The target is a SET domain-containing protein from Morchella.

Target sequence: MTTESPFVILDVPNKGQSVFAVRFIPAGTSLFQEPPIITVEDAQATAKIVSLNRAFSQLSAEQKTAYLSLCNSQPASDTALTEVDIAVLGIWKTNTFVLDDQGMINGIFQMSSRLNHSCLGGENAHWEWSEEEKLMRFWTDRDIEAGEEITHCYRPDWRMGTKNRREALMENYGFWCTCKVCESPEED

Starting minibinder sequence: MSLEELIRRTIQAASLRDPKRLRYYARRLERLAEEAGDDEKLRRNAERGARYATVVAEFYERRQRR

The predicted pose of the binder on its target:
Amino acid sequence: MTTESPFVILDVPNKGQSVFAVRFIPAGTSLFQEPPIITVEDAQATAKIVSLNRAFSQLSAEQKTAYLSLCNSQPASDTALTEVDIAVLGIWKTNTFVLDDQGMINGIFQMSSRLNHSCLGGENAHWEWSEEEKLMRFWTDRDIEAGEEITHCYRPDWRMGTKNRREALMENYGFWCTCKVCESPEED
Amino acid sequence: MSLEELIRRTIQAASLRDPKRLRYYARRLERLAEEAGDDEKLRRNAERGARYATVVAEFYERRQRR
Repeated sequence: MTTESPFVILDVPNKGQSVFAVRFIPAGTSLFQEPPIITVEDAQATAKIVSLNRAFSQLSAEQKTAYLSLCNSQPASDTALTEVDIAVLGIWKTNTFVLDDQGMINGIFQMSSRLNHSCLGGENAHWEWSEEEKLMRFWTDRDIEAGEEITHCYRPDWRMGTKNRREALMENYGFWCTCKVCESPEED
Repeated sequence: MSLEELIRRTIQAASLRDPKRLRYYARRLERLAEEAGDDEKLRRNAERGARYATVVAEFYERRQRR
């Protein structure tokens, strides 16, 4: 009997770490679940910076290492902040998940951050957050063939055409989207 | 051929469900991993890429024989 994962992580040029199926995965499959590395509950950006720094300082060394291993797409800052503070904030801006409808609860996750983006309609997975359990869960939405990348939509709330969407993705996440939705004809 | 190009071509071969290309890239990635020396990041990603290519090739080889 094998307990091997149905997916593998690869470092992909210009995308960073990416998750790929190595087996057929039926629709409706629970892929994984995980607790956050860190959560911050604050509606104001300025207060989130202070709360983020406090929360980060309280992490274990192992948790800090996991956090600092995540993608950072933000340009280097010329502020008076330390290099660590700049990295923590950049990683936050790149990888945060908005966990509630009002945007007041945000979190950083280790495995969830490894899944790349596909624009809405092209993705094959989604996530759900359980406030009661403090767990993130990812589920497949369709059958996934061996070799396919497992993706979710980073901003299912966005309503914009391909050009504006690609520019927003570049600004917020540091990549030019080449998903099938962006490379198929579509209207704004 | 660099690790980055081999990974990209491996993913393309998987999307084409082409086990012969996948086997070829798996061998290339294994060689790159063996030649990595002290570069643990390169070695690890090359090994993961080779495993991905091998397992996916085996999957489609089995499907094609049925």

Every structure here is computed, and every statement about binding is inferred from those structures rather than measured.

## Mutant 1: positions 17 and 59

Two binder mutations come together: R to Q at position 17, a loop residue resting against target E145, and F to Y at position 59, which packs from helix 3 onto target F24 and A146.

The pair is expected to help, and this mutant replaces the starting design as the reference. Q17 has no steady contact, while Y59 keeps the same partners. The contacts offer no clear explanation, and neither mutation can be credited alone.

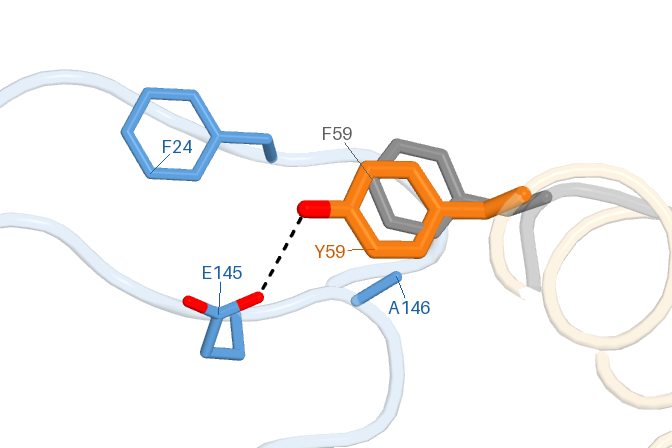
F to Y at position 59 near target F24, E145 and A146, with the old side chain gray, the new one orange and target residues blue. These views use one predicted model apiece and draw its polar contacts as dashes; the description keeps to bonds found in a majority of the models.

## Mutant 2: positions 18 and 55

Next come D to N at position 18, a loop residue with no steady target contact, and V to R at position 55, where helix 3 meets target V22.

This mutant comes out far behind in the prediction and is dropped. It cannot be placed confidently on the target. A long, charged arginine plausibly suits the nonpolar V22 poorly, but the two effects are not separated.

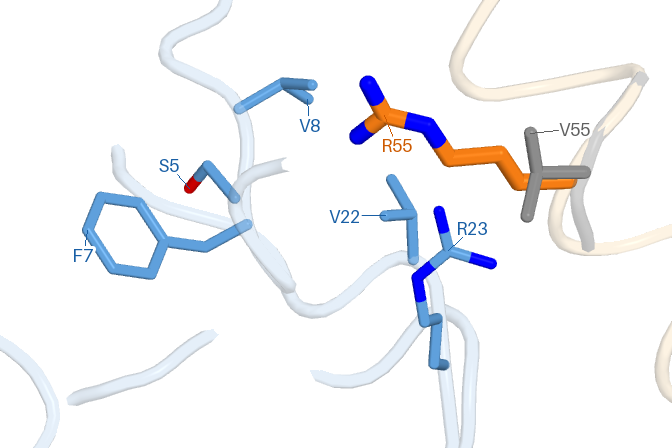
V to R at position 55, laid onto the earlier pose, with target S5, F7, V8, V22 and R23.

## Mutant 3: position 55

The binder's contact with target V22 now changes alone, through V to D at position 55.

Binding is predicted to diminish sharply, so the reference stays. Again no reliable pose emerges. A carboxylate pays heavily for giving up water beside a nonpolar group, which suggests that this position needs a hydrophobic side chain.

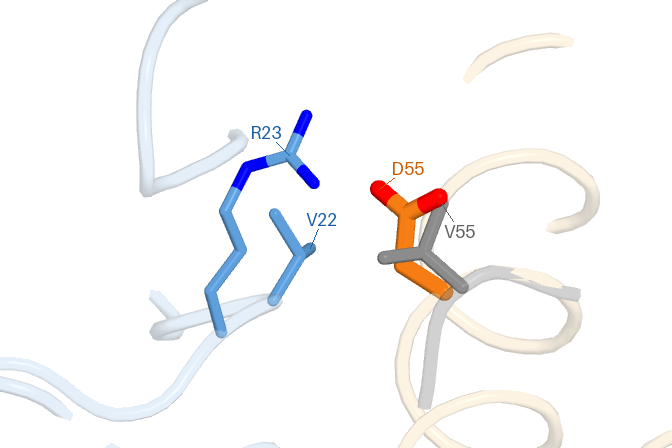
V to D at position 55, laid onto the earlier pose, with target V22 and R23.

## Mutant 4: positions 11 and 56

This mutant combines I to T at position 11 with V to A at position 56. In the reference, I11 of helix 1 lies against target L10, V12 and F20, and V56 of helix 3 against target V22, A146 and G147.

The combination is expected to hurt badly and is discarded. Its placement on the target is uncertain. Both mutations remove nonpolar bulk, probably weakening the packing, though either could be mainly responsible.

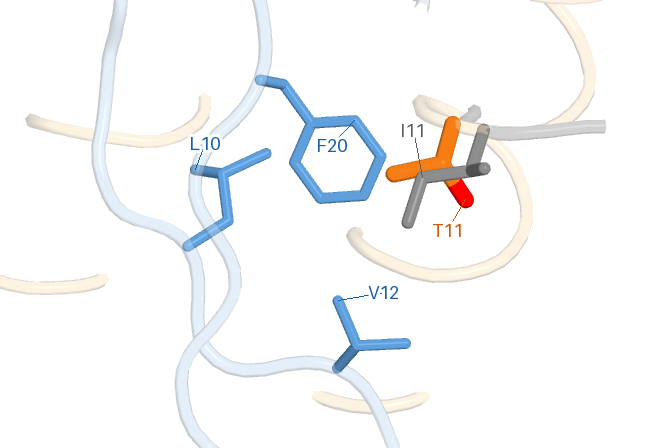
I to T at position 11, with target L10, V12 and F20.

## Mutant 5: position 52

The mutation is Y to F at position 52, on helix 3. The tyrosine touches target V8, L10, F20, V22 and G147, and hydrogen-bonds to the G147 backbone.

Phenylalanine comes out ahead in the prediction, giving a new reference. It keeps the packing partners without the hydrogen bond. Binder A14 gains contact with target G147, while binder R51 loses a salt bridge to target E4 and binder Y59 leaves target F24. In this largely nonpolar site, the hydroxyl may cost more to bury than its bond repays.

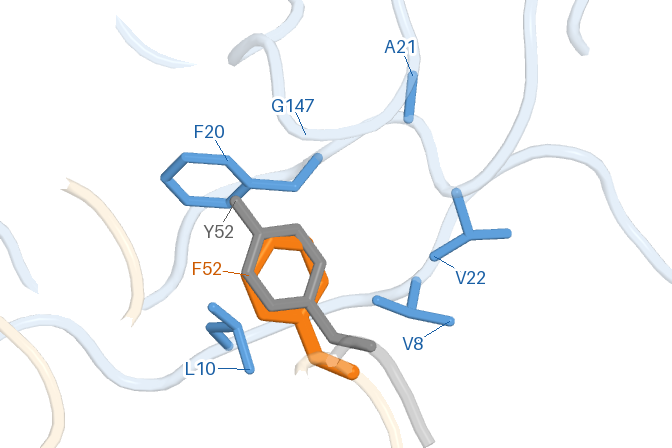
Y to F at position 52, with target V8, L10, F20, A21, V22 and G147.

## Mutant 6: position 55

Here the change is V to L at position 55, the binder residue facing target V22.

This is predicted to boost binding and is carried forward. L55 still packs on V22, binder F52 no longer does, and binder Y59 regains target F24. Unlike arginine or aspartate, leucine is nonpolar, and its extra reach may cover V22 better than valine can.

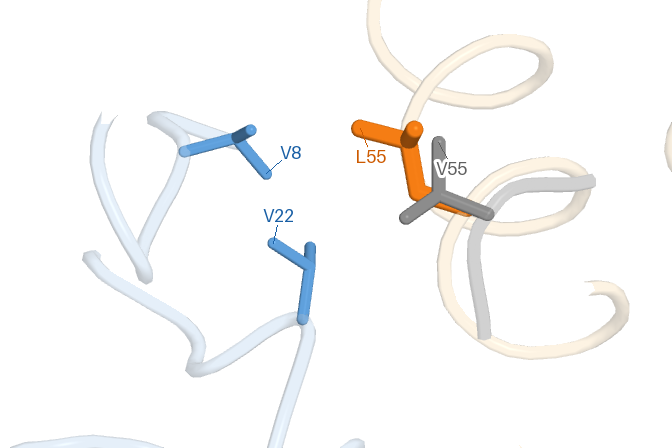
V to L at position 55, with target V8 and V22.

## Mutant 7: position 59

The binder's ring against target R23, F24 and A146 is exchanged by Y to K at position 59.

The prediction puts this mutant well behind, and it is not kept. K59 retains only A146. Binder N45 gains a hydrogen bond to target D11, but binder R48 loses its salt bridge there and binder I7 leaves target P13. A flexible chain probably cannot replace a flat ring, and its positive charge may sit poorly near R23.

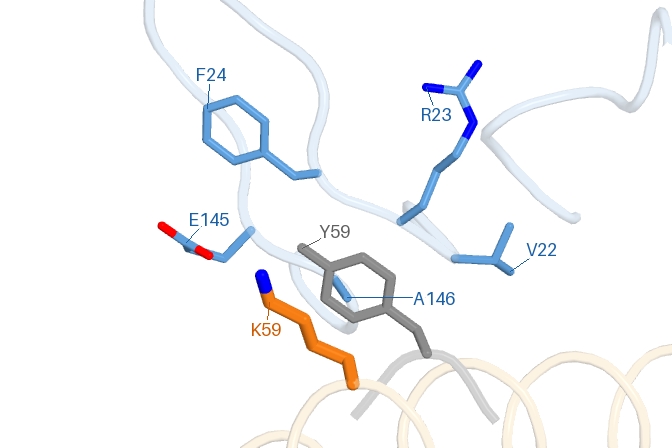
Y to K at position 59, with target V22, R23, F24, E145 and A146.

## Mutant 8: position 52

With F to W at position 52, the binder changes the ring that meets target V8, L10, F20 and G147.

Tryptophan is expected to hurt considerably, leaving the reference unchanged. It keeps those partners, reaches target V22 and hydrogen-bonds to the target's A21 backbone. However, binder I11 loses target L10, and the salt bridge from binder R48 to target D11 disappears. The larger ring may displace its neighbors, so added local contacts need not mean a better fit.

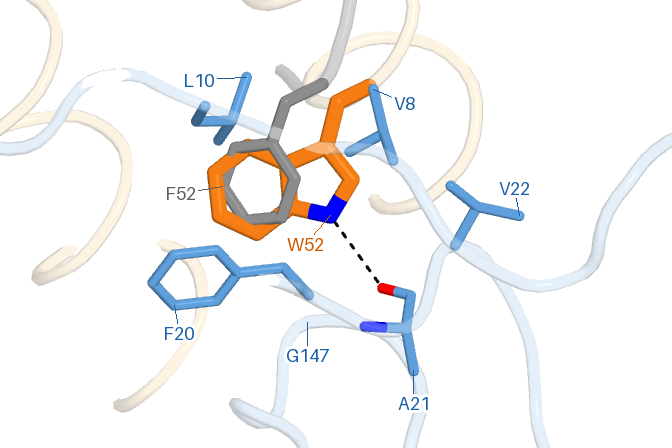
F to W at position 52, with target V8, L10, F20, A21, V22 and G147.

## Mutant 9: positions 45 and 56

Helix 3 receives N to F at position 45, beside target D11, and V to L at position 56, against target V22, A146 and G147.

Together they are predicted to diminish binding greatly, and neither is kept. Both retain their partners, yet binder I11 loses target F20, binder F52 loses target G147, and binder R63 loses its salt bridge to target E145. Added bulk may shift the helix, although which mutation matters more is unresolved.

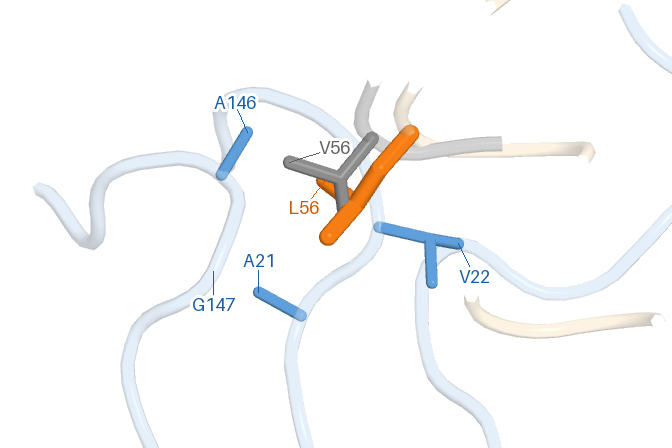
V to L at position 56, with target A21, V22, A146 and G147.

## Mutant 10: position 45

This time N to L at position 45 stands alone, replacing the binder's amide next to target D11.

Leucine comes out behind in the prediction, so asparagine stays. L45 still touches D11, but it cannot form side-chain hydrogen bonds and is probably a poorer neighbor for a carboxylate.

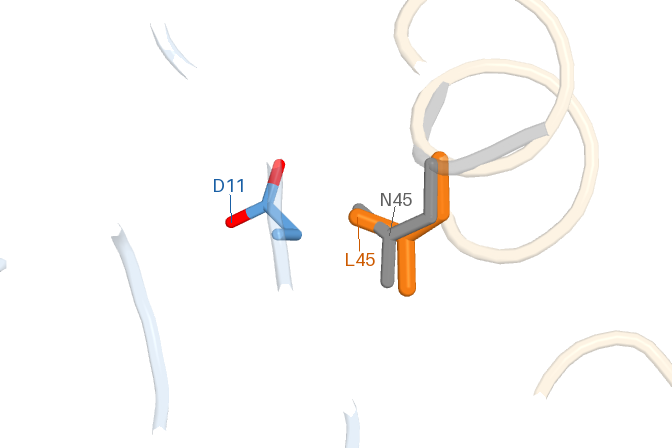
N to L at position 45, with target D11.

## Mutant 11: positions 11 and 45

The mutations are I to V at position 11, which contacts target L10, V12 and F20, and N to E at position 45, which contacts target D11.

They are expected to hurt and are set aside. V11 reaches only F20, and E45 puts a negative charge close to D11. Lost packing and charge repulsion are both plausible causes.

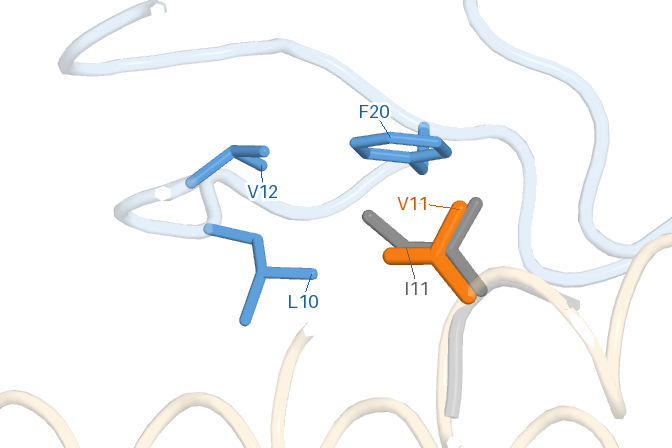
I to V at position 11, with target L10, V12 and F20.

## Mutant 12: position 17

In the binder's loop, Q to N at position 17 shortens a side chain that only grazes target E145.

A large drop in binding is predicted, and glutamine remains. N17 has no steady contact, and binder R63 loses its salt bridge to target E145. An indirect effect on the loop is possible, but the residue's own contacts hardly explain so large a change.

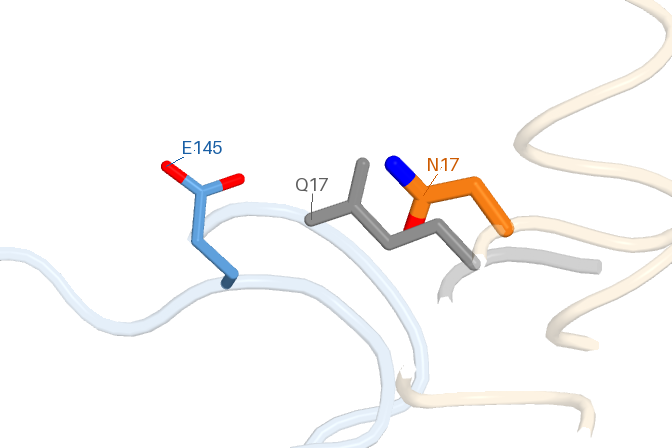
Q to N at position 17, with target E145.

## Mutant 13: position 44

On helix 3, R to D at position 44 reverses the charge of a residue that forms a salt bridge with target D11.

The reversal is expected to hurt and is not adopted. D44 makes no lasting contact, although binder N45 gains a hydrogen bond to the D11 backbone. That bond apparently does not make up for the lost charge pairing.

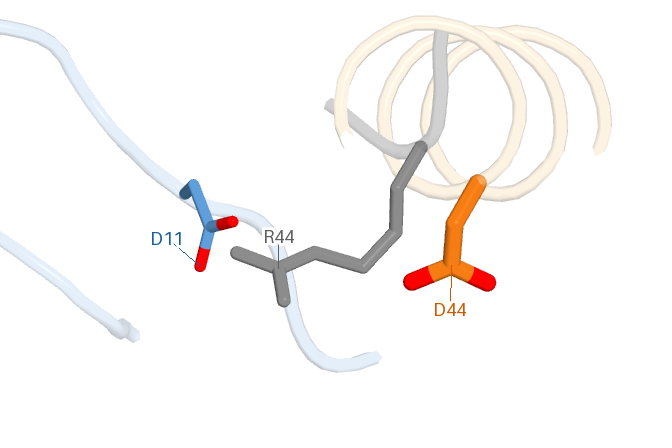
R to D at position 44, with target D11.

## Mutant 14: position 18

Now D to N at position 18 is tested alone, at a binder loop site without steady target contact.

It comes out behind in the prediction, and the reference holds. N18 has no steady partner either, so contacts do not explain the result. This mutation may also have contributed to the predicted loss in mutant 2.

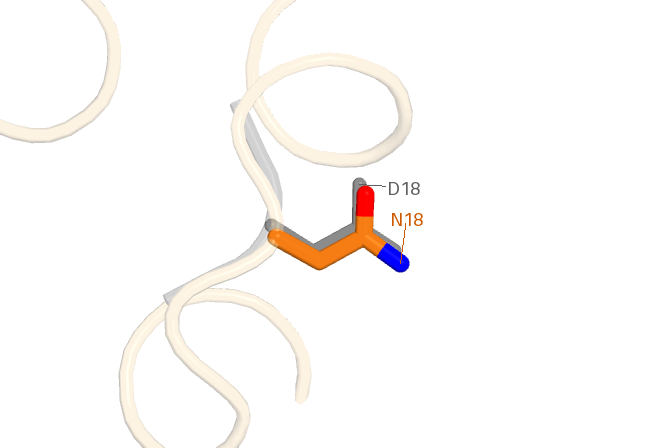
D to N at position 18, with no target residue close enough to be drawn.

## Mutant 15: position 52

The binder ring covering target V8, L10, F20 and G147 is replaced through F to L at position 52.

This is predicted to diminish binding strongly, so F52 stays. L52 touches only F20. Binder I11 loses target L10 and binder R48 its salt bridge to target D11, while binder R51 picks up target V8 and binder N45 bonds to the D11 backbone. Leucine seems too small for a site that tryptophan may overfill.

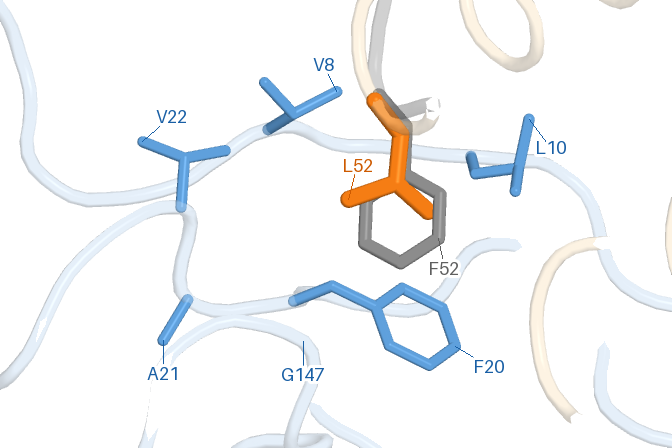
F to L at position 52, with target V8, L10, F20, A21, V22 and G147.

## Mutant 16: position 59

The mutation Y to F at position 59 restores the binder's original residue, where tyrosine lies against target R23, F24 and A146.

It is expected to help and becomes the reference. F59 keeps the same partners, suggesting that the ring does the work and the hydroxyl is unnecessary. Q17 may therefore account for the predicted gain in mutant 1, though the surrounding sequence has since changed.

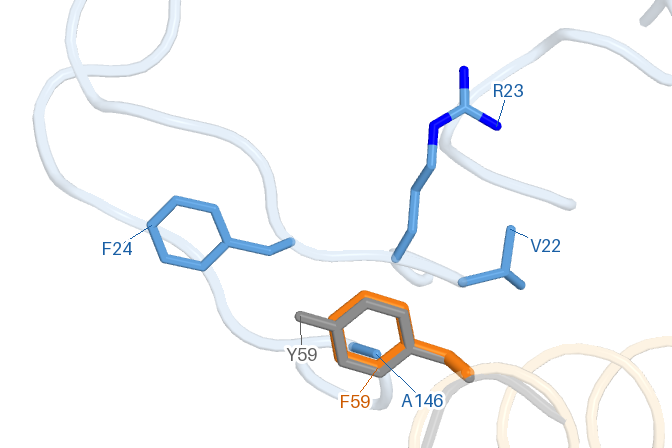
Y to F at position 59, with target V22, R23, F24 and A146.

## What the target favors

Mutant 16 is the best design overall, far ahead of the start in the prediction and with a confidently modelled interface. It carries R to Q at position 17, Y to F at position 52 and V to L at position 55.

Final sequence: MSLEELIRRTIQAASLQDPKRLRYYARRLERLAEEAGDDEKLRRNAERGARFATLVAEFYERRQRR

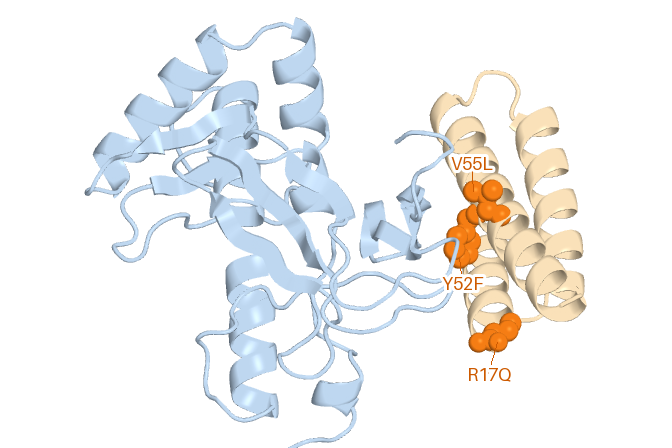
The final complex, with the target pale blue, the binder pale orange and side chains that differ from the start as orange spheres.

The predictions favor a closely fitted nonpolar face on helix 3: F52 over target V8, L10, F20 and G147, L55 on target V22, and F59 against target R23, F24 and A146. Binder I11 and V56 extend this face and appear worth keeping, although they change only in paired mutations.

Around it, the modelled interface uses polar groups. Binder N45 and a positive charge at 44 are favored near target D11, which pairs with binder R48 in the final model. Binder Y60 hydrogen-bonds to the target's A146 backbone, and binder R63 pairs with target E145. The binder's loop does best with Q17 and D18, for reasons the contacts leave open.

The predictions argue against charge at binder position 55, lysine at 59, larger or smaller side chains at 52, leucine at 45 and acidic residues near target D11. At both 52 and 59, they favor phenylalanine over tyrosine.